Engineer: The target is a bacterial DUF3850 domain-containing protein.

Target sequence: MARHELKILPQYFDAQLSGAKPFEVRCFDRDYQVGDEILLREIHPPYNVARPGAYTGRTILLIITYLLSGHDFEGIATGYVVLGTKFIAEAVSPNETKN

Starting minibinder sequence: GPLDFWLELSEEEKREYFRNFVAEARKEGFKNLEDAFDDLIDVLKQDLINMSKEERKEFRRQAKEMKKAYKEFLKELEKEEQ

This is the structural model for those sequences.
């Protein structure tokens, strides 16, 4: 099982946390597989001019439960994948792993 | 659109934005600063779900404009650090 770190904007972080958005649409630039973990790392939005794109410290751990690739499915752009996800845990600041 | 915040900045503010962005990208460990920009644009694609087809075209055009300005900034930054 691999763990993939992915950046997410606050609005979609909240949607994942609430369960409203149990999926991710991403560039298929990694070997995603069902059963892999995703560590979603929230970033400050780009319009935060003082710290654009900096990590906020909030994270969500997900498991990939379904994979739908644009290579195999008409209607999804080539080079992209839809990852169905299951929420496992929320954590604060994974870069502070002293716990 | 997702890039209006940058397009509405003055030239001085755009340079300060890029300085702050590079500082954060270096803290994250990006060795290739152009990759950091592409990563940011990829994250902003999360907002595409909220855009019409025409708005997506405009986003791509604006992203190219922003990237051009960023590359010019990186050239100047490289000179300052040499």
């Amino acid at each position: 099982m691999a763990r993939h770190e992915l950046k997410i904007l606050p609005q979609y972080f909240d949607a994942q946390l609430s369960g409203a958005k149990p999926f991710e649409v991403r560039c298929f630039d990694r070997d995603y597989q069902v059963g892999d973990e995703i560590l979603l790392r929230e970033i400050h939005p780009p319009y935060n001019v003082a710290r654009p794109g900096a990590y906020t410290g909030r994270t969500i751990l997900l498991i990939i439960t379904y994979l739908l690739s644009g290579h195999d499915f008409e209607g999804i752009a080539t080079g992209y994948v839809v990852l169905g996800t299951k929420f496992i845990a929320e954590a604060v600041s994974p870069n502070e792993t002293k716990n | 659109g997702p890039l209006d915040f940058w397009l509405e900045l003055s030239e001085e503010e755009k340079r300060e934005y890029f300085r702050n962005f590079v500082a954060e990208a270096r803290k994250e460990g990006f060795k290739n600063l152009e990759d950091a920009f592409d990563d940011l644009i990829d994250v902003l694609k999360q907002d595409l779900i909220n855009m019409s087809k025409e708005e997506r075209k405009e986003f791509r055009r604006q992203a190219k404009e922003m990237k051009k300005a960023y590359k010019e900034f990186l050239k100047e930054l490289e000179k300052e650090e040499q």

Analyst: All structures and changes in binding here come from prediction, not measurement.

Engineer: The first step pairs Val43Asn with Asp47Thr, both in the binder's third helix. What happens?

Analyst: Computed binding drops sharply. Val43 packs against the target's Lys7, Leu9 and Ile43, while Asp47 rests on target Tyr12 and hydrogen-bonds to it. With both replaced, the binder has no reliable placement. Losing a greasy contact and a charged hydrogen-bond acceptor could each matter, but their effects can't be separated here. The starting sequence remains the working design.

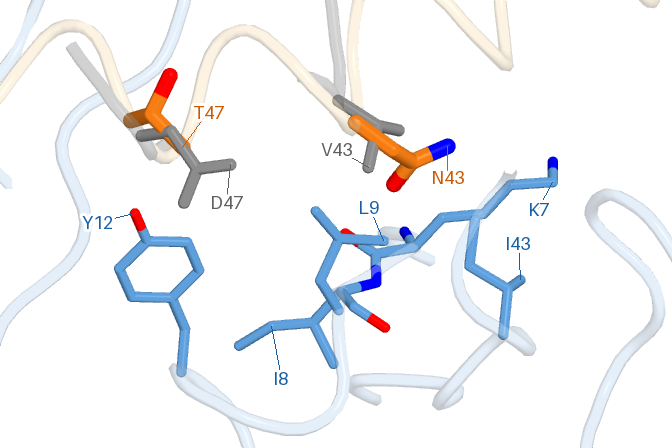
Val43Asn and Asp47Thr near target Lys7, Leu9, Tyr12 and Ile43, with old side chains gray, new ones orange and target residues blue. Dashes in these pictures mark polar contacts in a single prediction; the text counts only contacts that most of the models share.

Engineer: What about Asn20Val in the second helix, together with Ala63Lys in the fourth?

Analyst: The pair outperforms in silico, and both join the working design. Asn20 hydrogen-bonds to the backbone of target Val49 and touches Ala50 and Pro52. Valine keeps only Pro52, whose nonpolar ring may suit it. Elsewhere, binder Leu40 gains target Pro52 and Gly53, and binder Leu44 gains Tyr47, though some contacts go, including binder Phe21 on Pro52. Position 63 has no lasting target contact either way, but neither mutation can be credited alone.

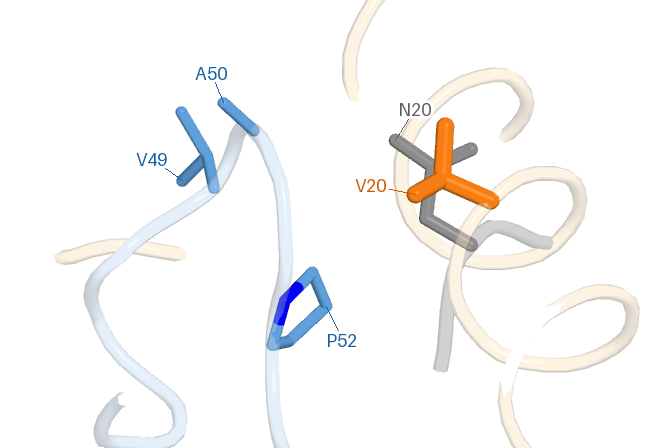
Asn20Val beside target Val49, Ala50 and Pro52.

Engineer: How does Leu44Met fare, in the third helix?

Analyst: It is expected to hurt, so leucine stays. Both side chains lie against the target's Pro46 and Tyr47, so the contacts don't explain the difference. Perhaps branched leucine fits those rings better than flexible methionine.

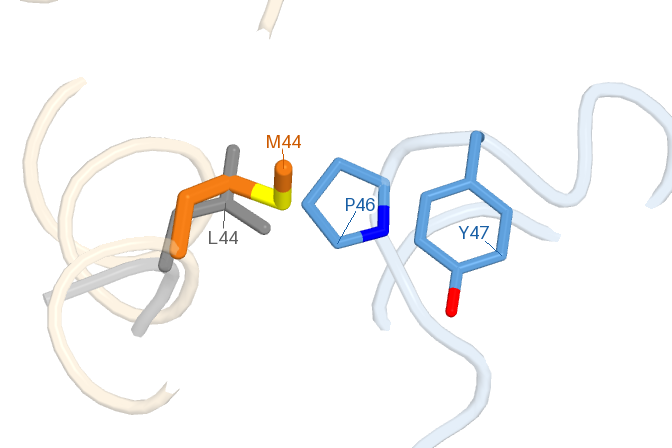
Leu44Met with target Pro46 and Tyr47.

Engineer: And Glu28Gln, in the second helix?

Analyst: Computed binding goes up, and Gln28 enters the working design. The glutamate forms a salt bridge with target Lys7, and both packs against and hydrogen-bonds to Tyr55. Glutamine still lies on Tyr55, but its hydrogen bonds go to Lys7 and the backbone of Gly53. An amide can donate as well as accept, which may be worth more here than a charge. Binder Phe21 also regains Pro52, while binder Leu40 moves off the target's prolines onto Lys7.

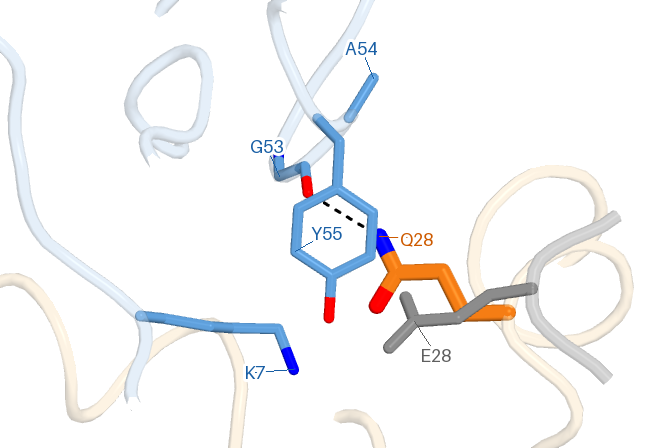
Glu28Gln among target Lys7, Gly53, Ala54 and Tyr55.

Engineer: What does Leu44Glu do?

Analyst: It underperforms badly in silico and is dropped. Glutamate keeps leucine's contact with target Tyr47 and forms a salt bridge with Lys7, but loses Pro46, and the binder shifts position. Its Leu40 and Val43 leave Lys7, and its Gln46 stops packing on Leu9. The new ion pair apparently can't repay that lost packing.

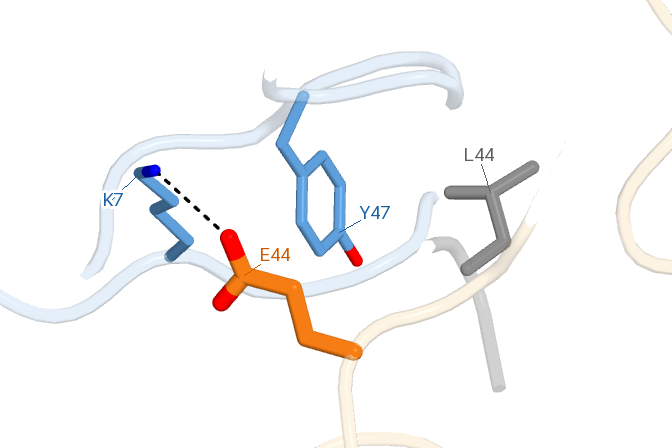
Leu44Glu near target Lys7 and Tyr47, with the old binder laid onto the new pose.

Engineer: Suppose the step is Asp47His.

Analyst: Computed binding falls a long way, so aspartate is retained. Histidine still hydrogen-bonds to target Tyr12, but packs on Leu9 instead of on the tyrosine. Binder Phe21, Leu40 and Ile41 lose their contacts with Pro52, Lys7 and Pro46, respectively, although Leu40 picks up Pro46. A hydrogen bond alone seems insufficient; aspartate's small size or charge may count too.

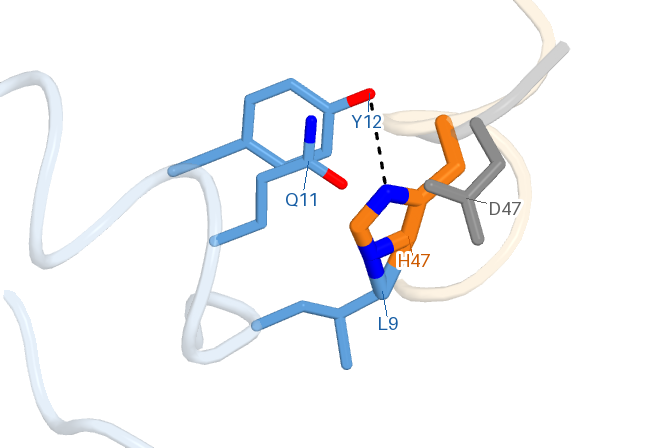
Asp47His beside target Leu9, Gln11 and Tyr12.

Engineer: How about Leu40Lys, also in the third helix?

Analyst: That is expected to hurt, and it isn't kept. Leucine lies along target Lys7, whereas lysine turns to Gly53, touching it and hydrogen-bonding to its backbone. The new bond may not make up for losing nonpolar packing and placing a positive charge near Lys7.

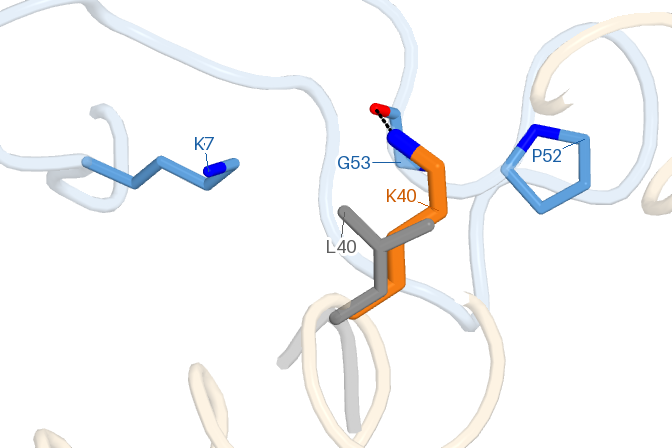
Leu40Lys with target Lys7, Pro52 and Gly53.

Engineer: What comes of Lys27Leu, in the second helix?

Analyst: Computed binding is essentially unchanged, and the working design keeps lysine. Lys27 has no persistent contact with the target, and leucine only grazes target Lys98. The position seems too peripheral for an added hydrophobic group to matter.

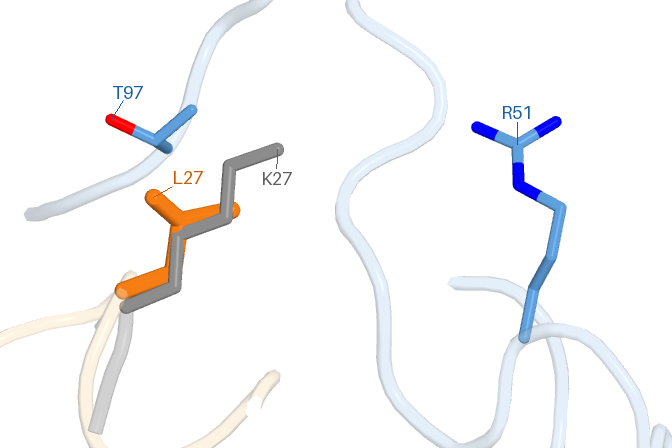
Lys27Leu shown with target Arg51 and Thr97.

Engineer: And Asp47Trp?

Analyst: It is expected to hurt a great deal, so it is set aside. Tryptophan spreads over the target's Leu9, Pro46 and Tyr47, but gives up both the hydrogen bond and the packing with Tyr12. As with histidine, binder Phe21, Leu40 and Ile41 lose contacts. A bulky ring here may disturb how the rest of the binder sits.

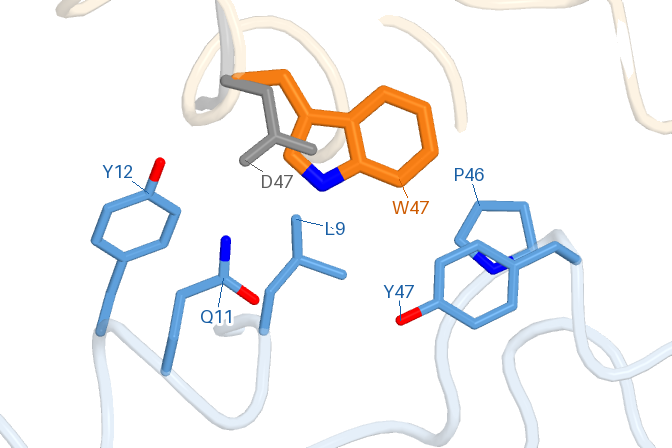
Asp47Trp among target Leu9, Tyr12, Pro46 and Tyr47.

Engineer: Where does Phe21Tyr, in the second helix, leave things?

Analyst: It outperforms in silico and becomes part of the working design. Either ring packs on target Pro52, a common aromatic and proline pairing, and the added hydroxyl makes no evident bond to the target. The gain may be indirect: binder Leu40 moves from Lys7 back onto Pro46 and Pro52, and binder Asp39 packs on Lys7. Binder Ile41 and Val43 each lose a contact, though, so the cause is uncertain.

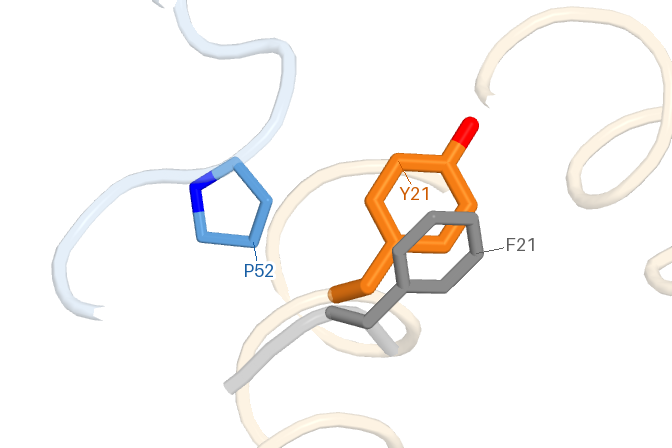
Phe21Tyr against target Pro52.

Engineer: What is the effect of Val43Asp?

Analyst: Computed binding goes down, and valine stays. It covers the target's Leu9 and Ile43, while aspartate touches only Ile43. A carboxylate is probably a poor match for those hydrocarbon side chains, which offer nothing in exchange for the water it sheds.

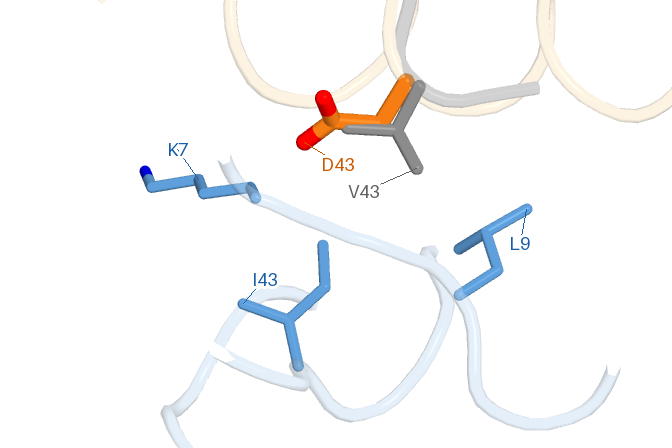
Val43Asp near target Lys7, Leu9 and Ile43.

Engineer: And Leu44Val?

Analyst: Valine underperforms in silico and isn't carried forward. Leucine reaches both Pro46 and Tyr47 on the target, but the shorter side chain merely brushes Pro46. Together with the methionine result, this suggests that length and shape matter as well as greasiness.

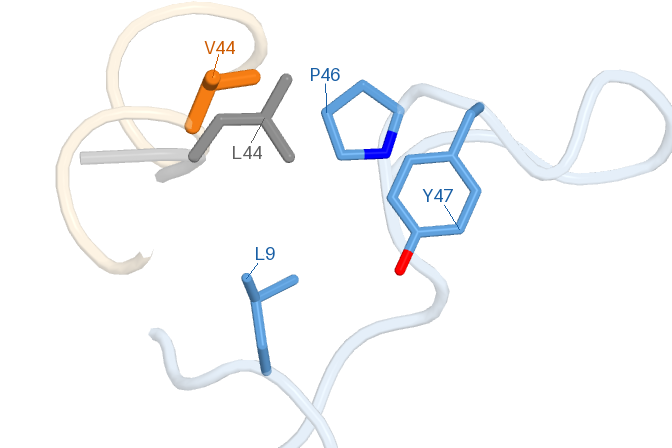
Leu44Val with target Leu9, Pro46 and Tyr47.

Engineer: This step combines Leu40Gln with Asn50Met, in the loop after the third helix. How does it go?

Analyst: Computed binding declines steeply, and neither is adopted. Glutamine keeps leucine's contact with target Pro46 but exchanges Pro52 for Gly53. Asn50 only skims target Tyr12, and methionine finds no regular partner. Binder Gln28 also loses its hydrogen bonds to Lys7 and Gly53, bonding to the Tyr55 backbone instead, while binder Glu24 gains a salt bridge with Arg51. The lost contacts may outweigh the new ones, but the blame can't be assigned to one mutation.

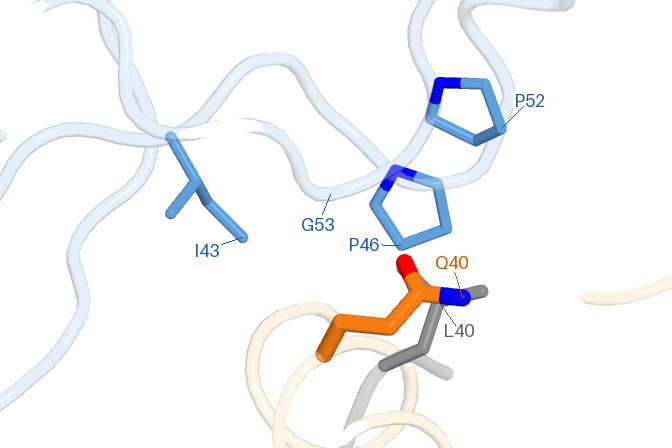
Leu40Gln among target Ile43, Pro46, Pro52 and Gly53.

Engineer: What if the mutation is Leu40Ile?

Analyst: It is expected to hurt, so the working design is unchanged. Leucine spans the target's Pro46 and Pro52, whereas isoleucine makes only glancing contact with Lys7, Pro46 and Gly53. The two are isomers, so branching closer to the backbone probably spoils the fit, even though binder Val43 regains Lys7.

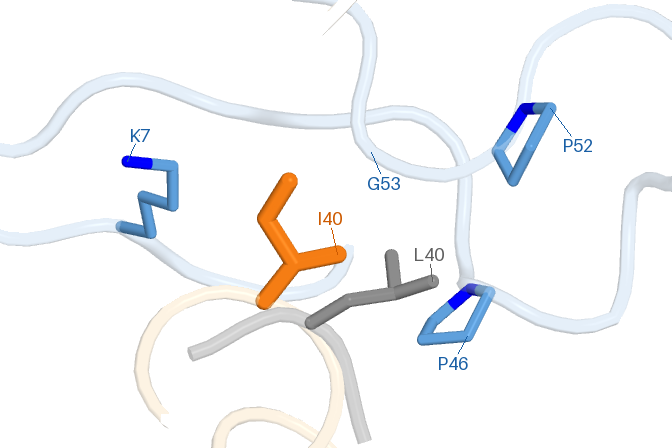
Leu40Ile near target Lys7, Pro46, Pro52 and Gly53.

Engineer: And Leu40Pro?

Analyst: Proline underperforms by a wide margin in silico, and leucine remains. Packing on the target's two prolines gives way to faint touches on its Ile43, Pro46 and Gly53. Binder Ile41 and Val43 gain contacts, but binder Gln46 loses its hydrogen bond to the Lys7 backbone. Proline lacks a backbone NH, so it may also distort this helix.

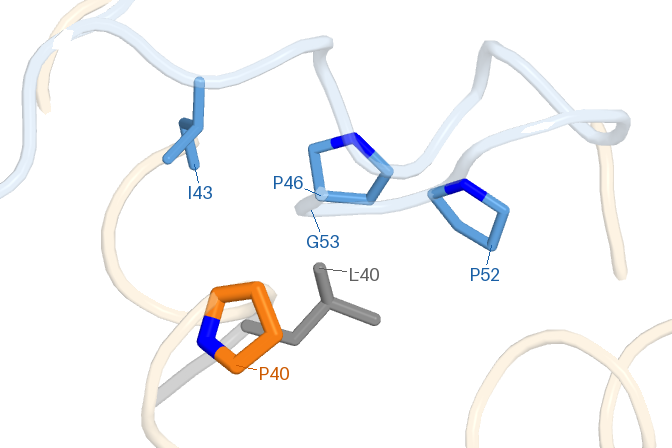
Leu40Pro with target Ile43, Pro46, Pro52 and Gly53.

Engineer: How does Asp47Asn compare?

Analyst: Computed binding goes down, so Asp47 stays. Asparagine hydrogen-bonds to both Gln11 and Tyr12 on the target, yet no longer packs on Tyr12, and binder Leu40 loses Pro52. Its loss is smaller than those of histidine and tryptophan against the earlier working design. That fits a site preferring a small residue, ideally a carboxylate that can accept a strong hydrogen bond from the tyrosine.

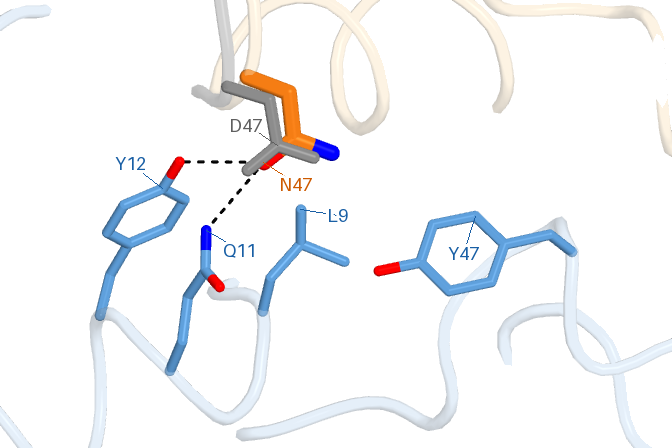
Asp47Asn beside target Leu9, Gln11, Tyr12 and Tyr47.

Engineer: What about Gln28Phe along with Phe30Tyr, in the loop after the second helix?

Analyst: Together they are expected to hurt severely, and both are discarded. Phe28 packs on the target's Ala54, Tyr55 and Thr97, but can't make glutamine's hydrogen bonds to Lys7 and Gly53. Tyr30 hydrogen-bonds to Lys7, which Phe30 hardly reaches, while binder Asp39 loses its salt bridge and packing with that lysine. The rearrangement around Lys7 is a plausible cause, though either mutation could be responsible.

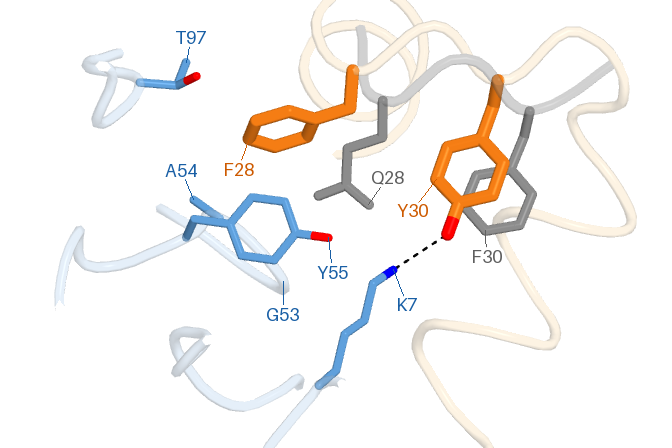
Gln28Phe and Phe30Tyr around target Lys7, Gly53, Ala54, Tyr55 and Thr97.

Engineer: And Glu24Lys, in the second helix?

Analyst: Computed binding plunges, so glutamate stays. Both residues pack on target Ala54, and the contacts offer no explanation. Glu24 pairs with target Arg51 in the starting design, so reversing its charge might bring repulsion, but that is only an inference.

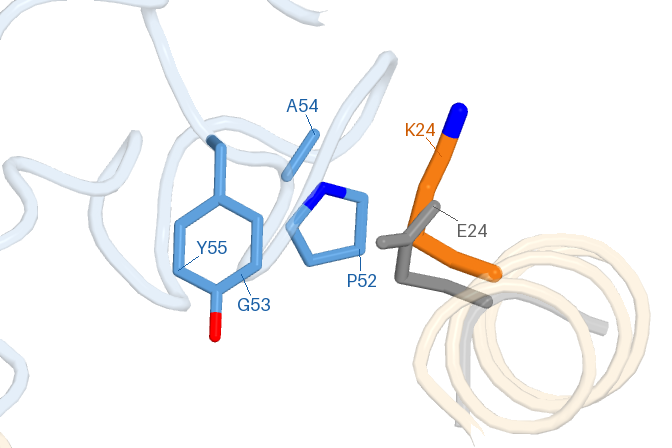
Glu24Lys near target Pro52, Gly53, Ala54 and Tyr55.

Engineer: Which design comes out best overall?

Analyst: The one carrying Asn20Val, Phe21Tyr, Glu28Gln and Ala63Lys. It far outperforms the starting design in silico, and its interface is predicted with confidence.

Final sequence: GPLDFWLELSEEEKREYFRVYVAEARKQGFKNLEDAFDDLIDVLKQDLINMSKEERKEFRRQKKEMKKAYKEFLKELEKEEQ

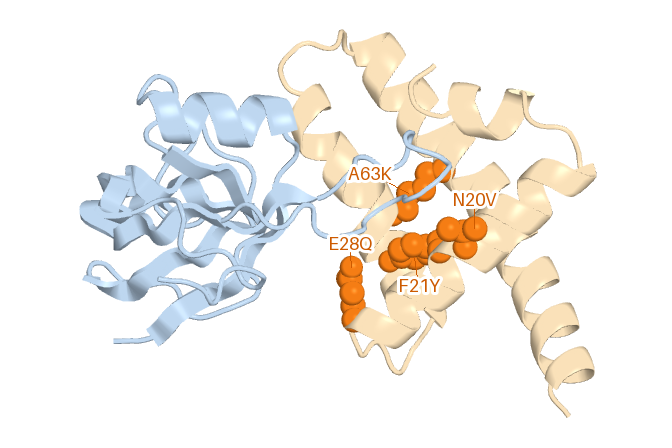
The final complex, with the target pale blue, the binder pale orange and side chains that differ from the start as orange spheres.

Engineer: What does this target want from a binder?

Analyst: The predictions favor closely fitted nonpolar and aromatic side chains on the target's loop from Pro46 to Tyr55. Binder Leu40 spans Pro46 and Pro52, Leu44 covers Pro46 and Tyr47, and Val20 and Tyr21 meet Pro52. Next to these, binder Val43 supplies a small hydrophobic group for the target's Leu9 and Ile43.

Around that packing, they favor specific polar partners on the binder: Asp47 for target Tyr12, neutral Gln28 for Lys7 and the Gly53 backbone, and glutamate over lysine at 24. Four binder residues are never varied, so their roles rest on modelled contacts alone. Phe5 and Tyr17 lie on the target's loop, Asp39 pairs with Lys7, and Gln46 hydrogen-bonds to the backbone of Lys7 and Leu9.

They disfavor charges at binder positions 40, 43 and 44, proline at 40, bulky rings at 47, and even the conservative replacements tried for either leucine. An extra hydrogen bond or salt bridge is not expected to help when it costs the packing already there.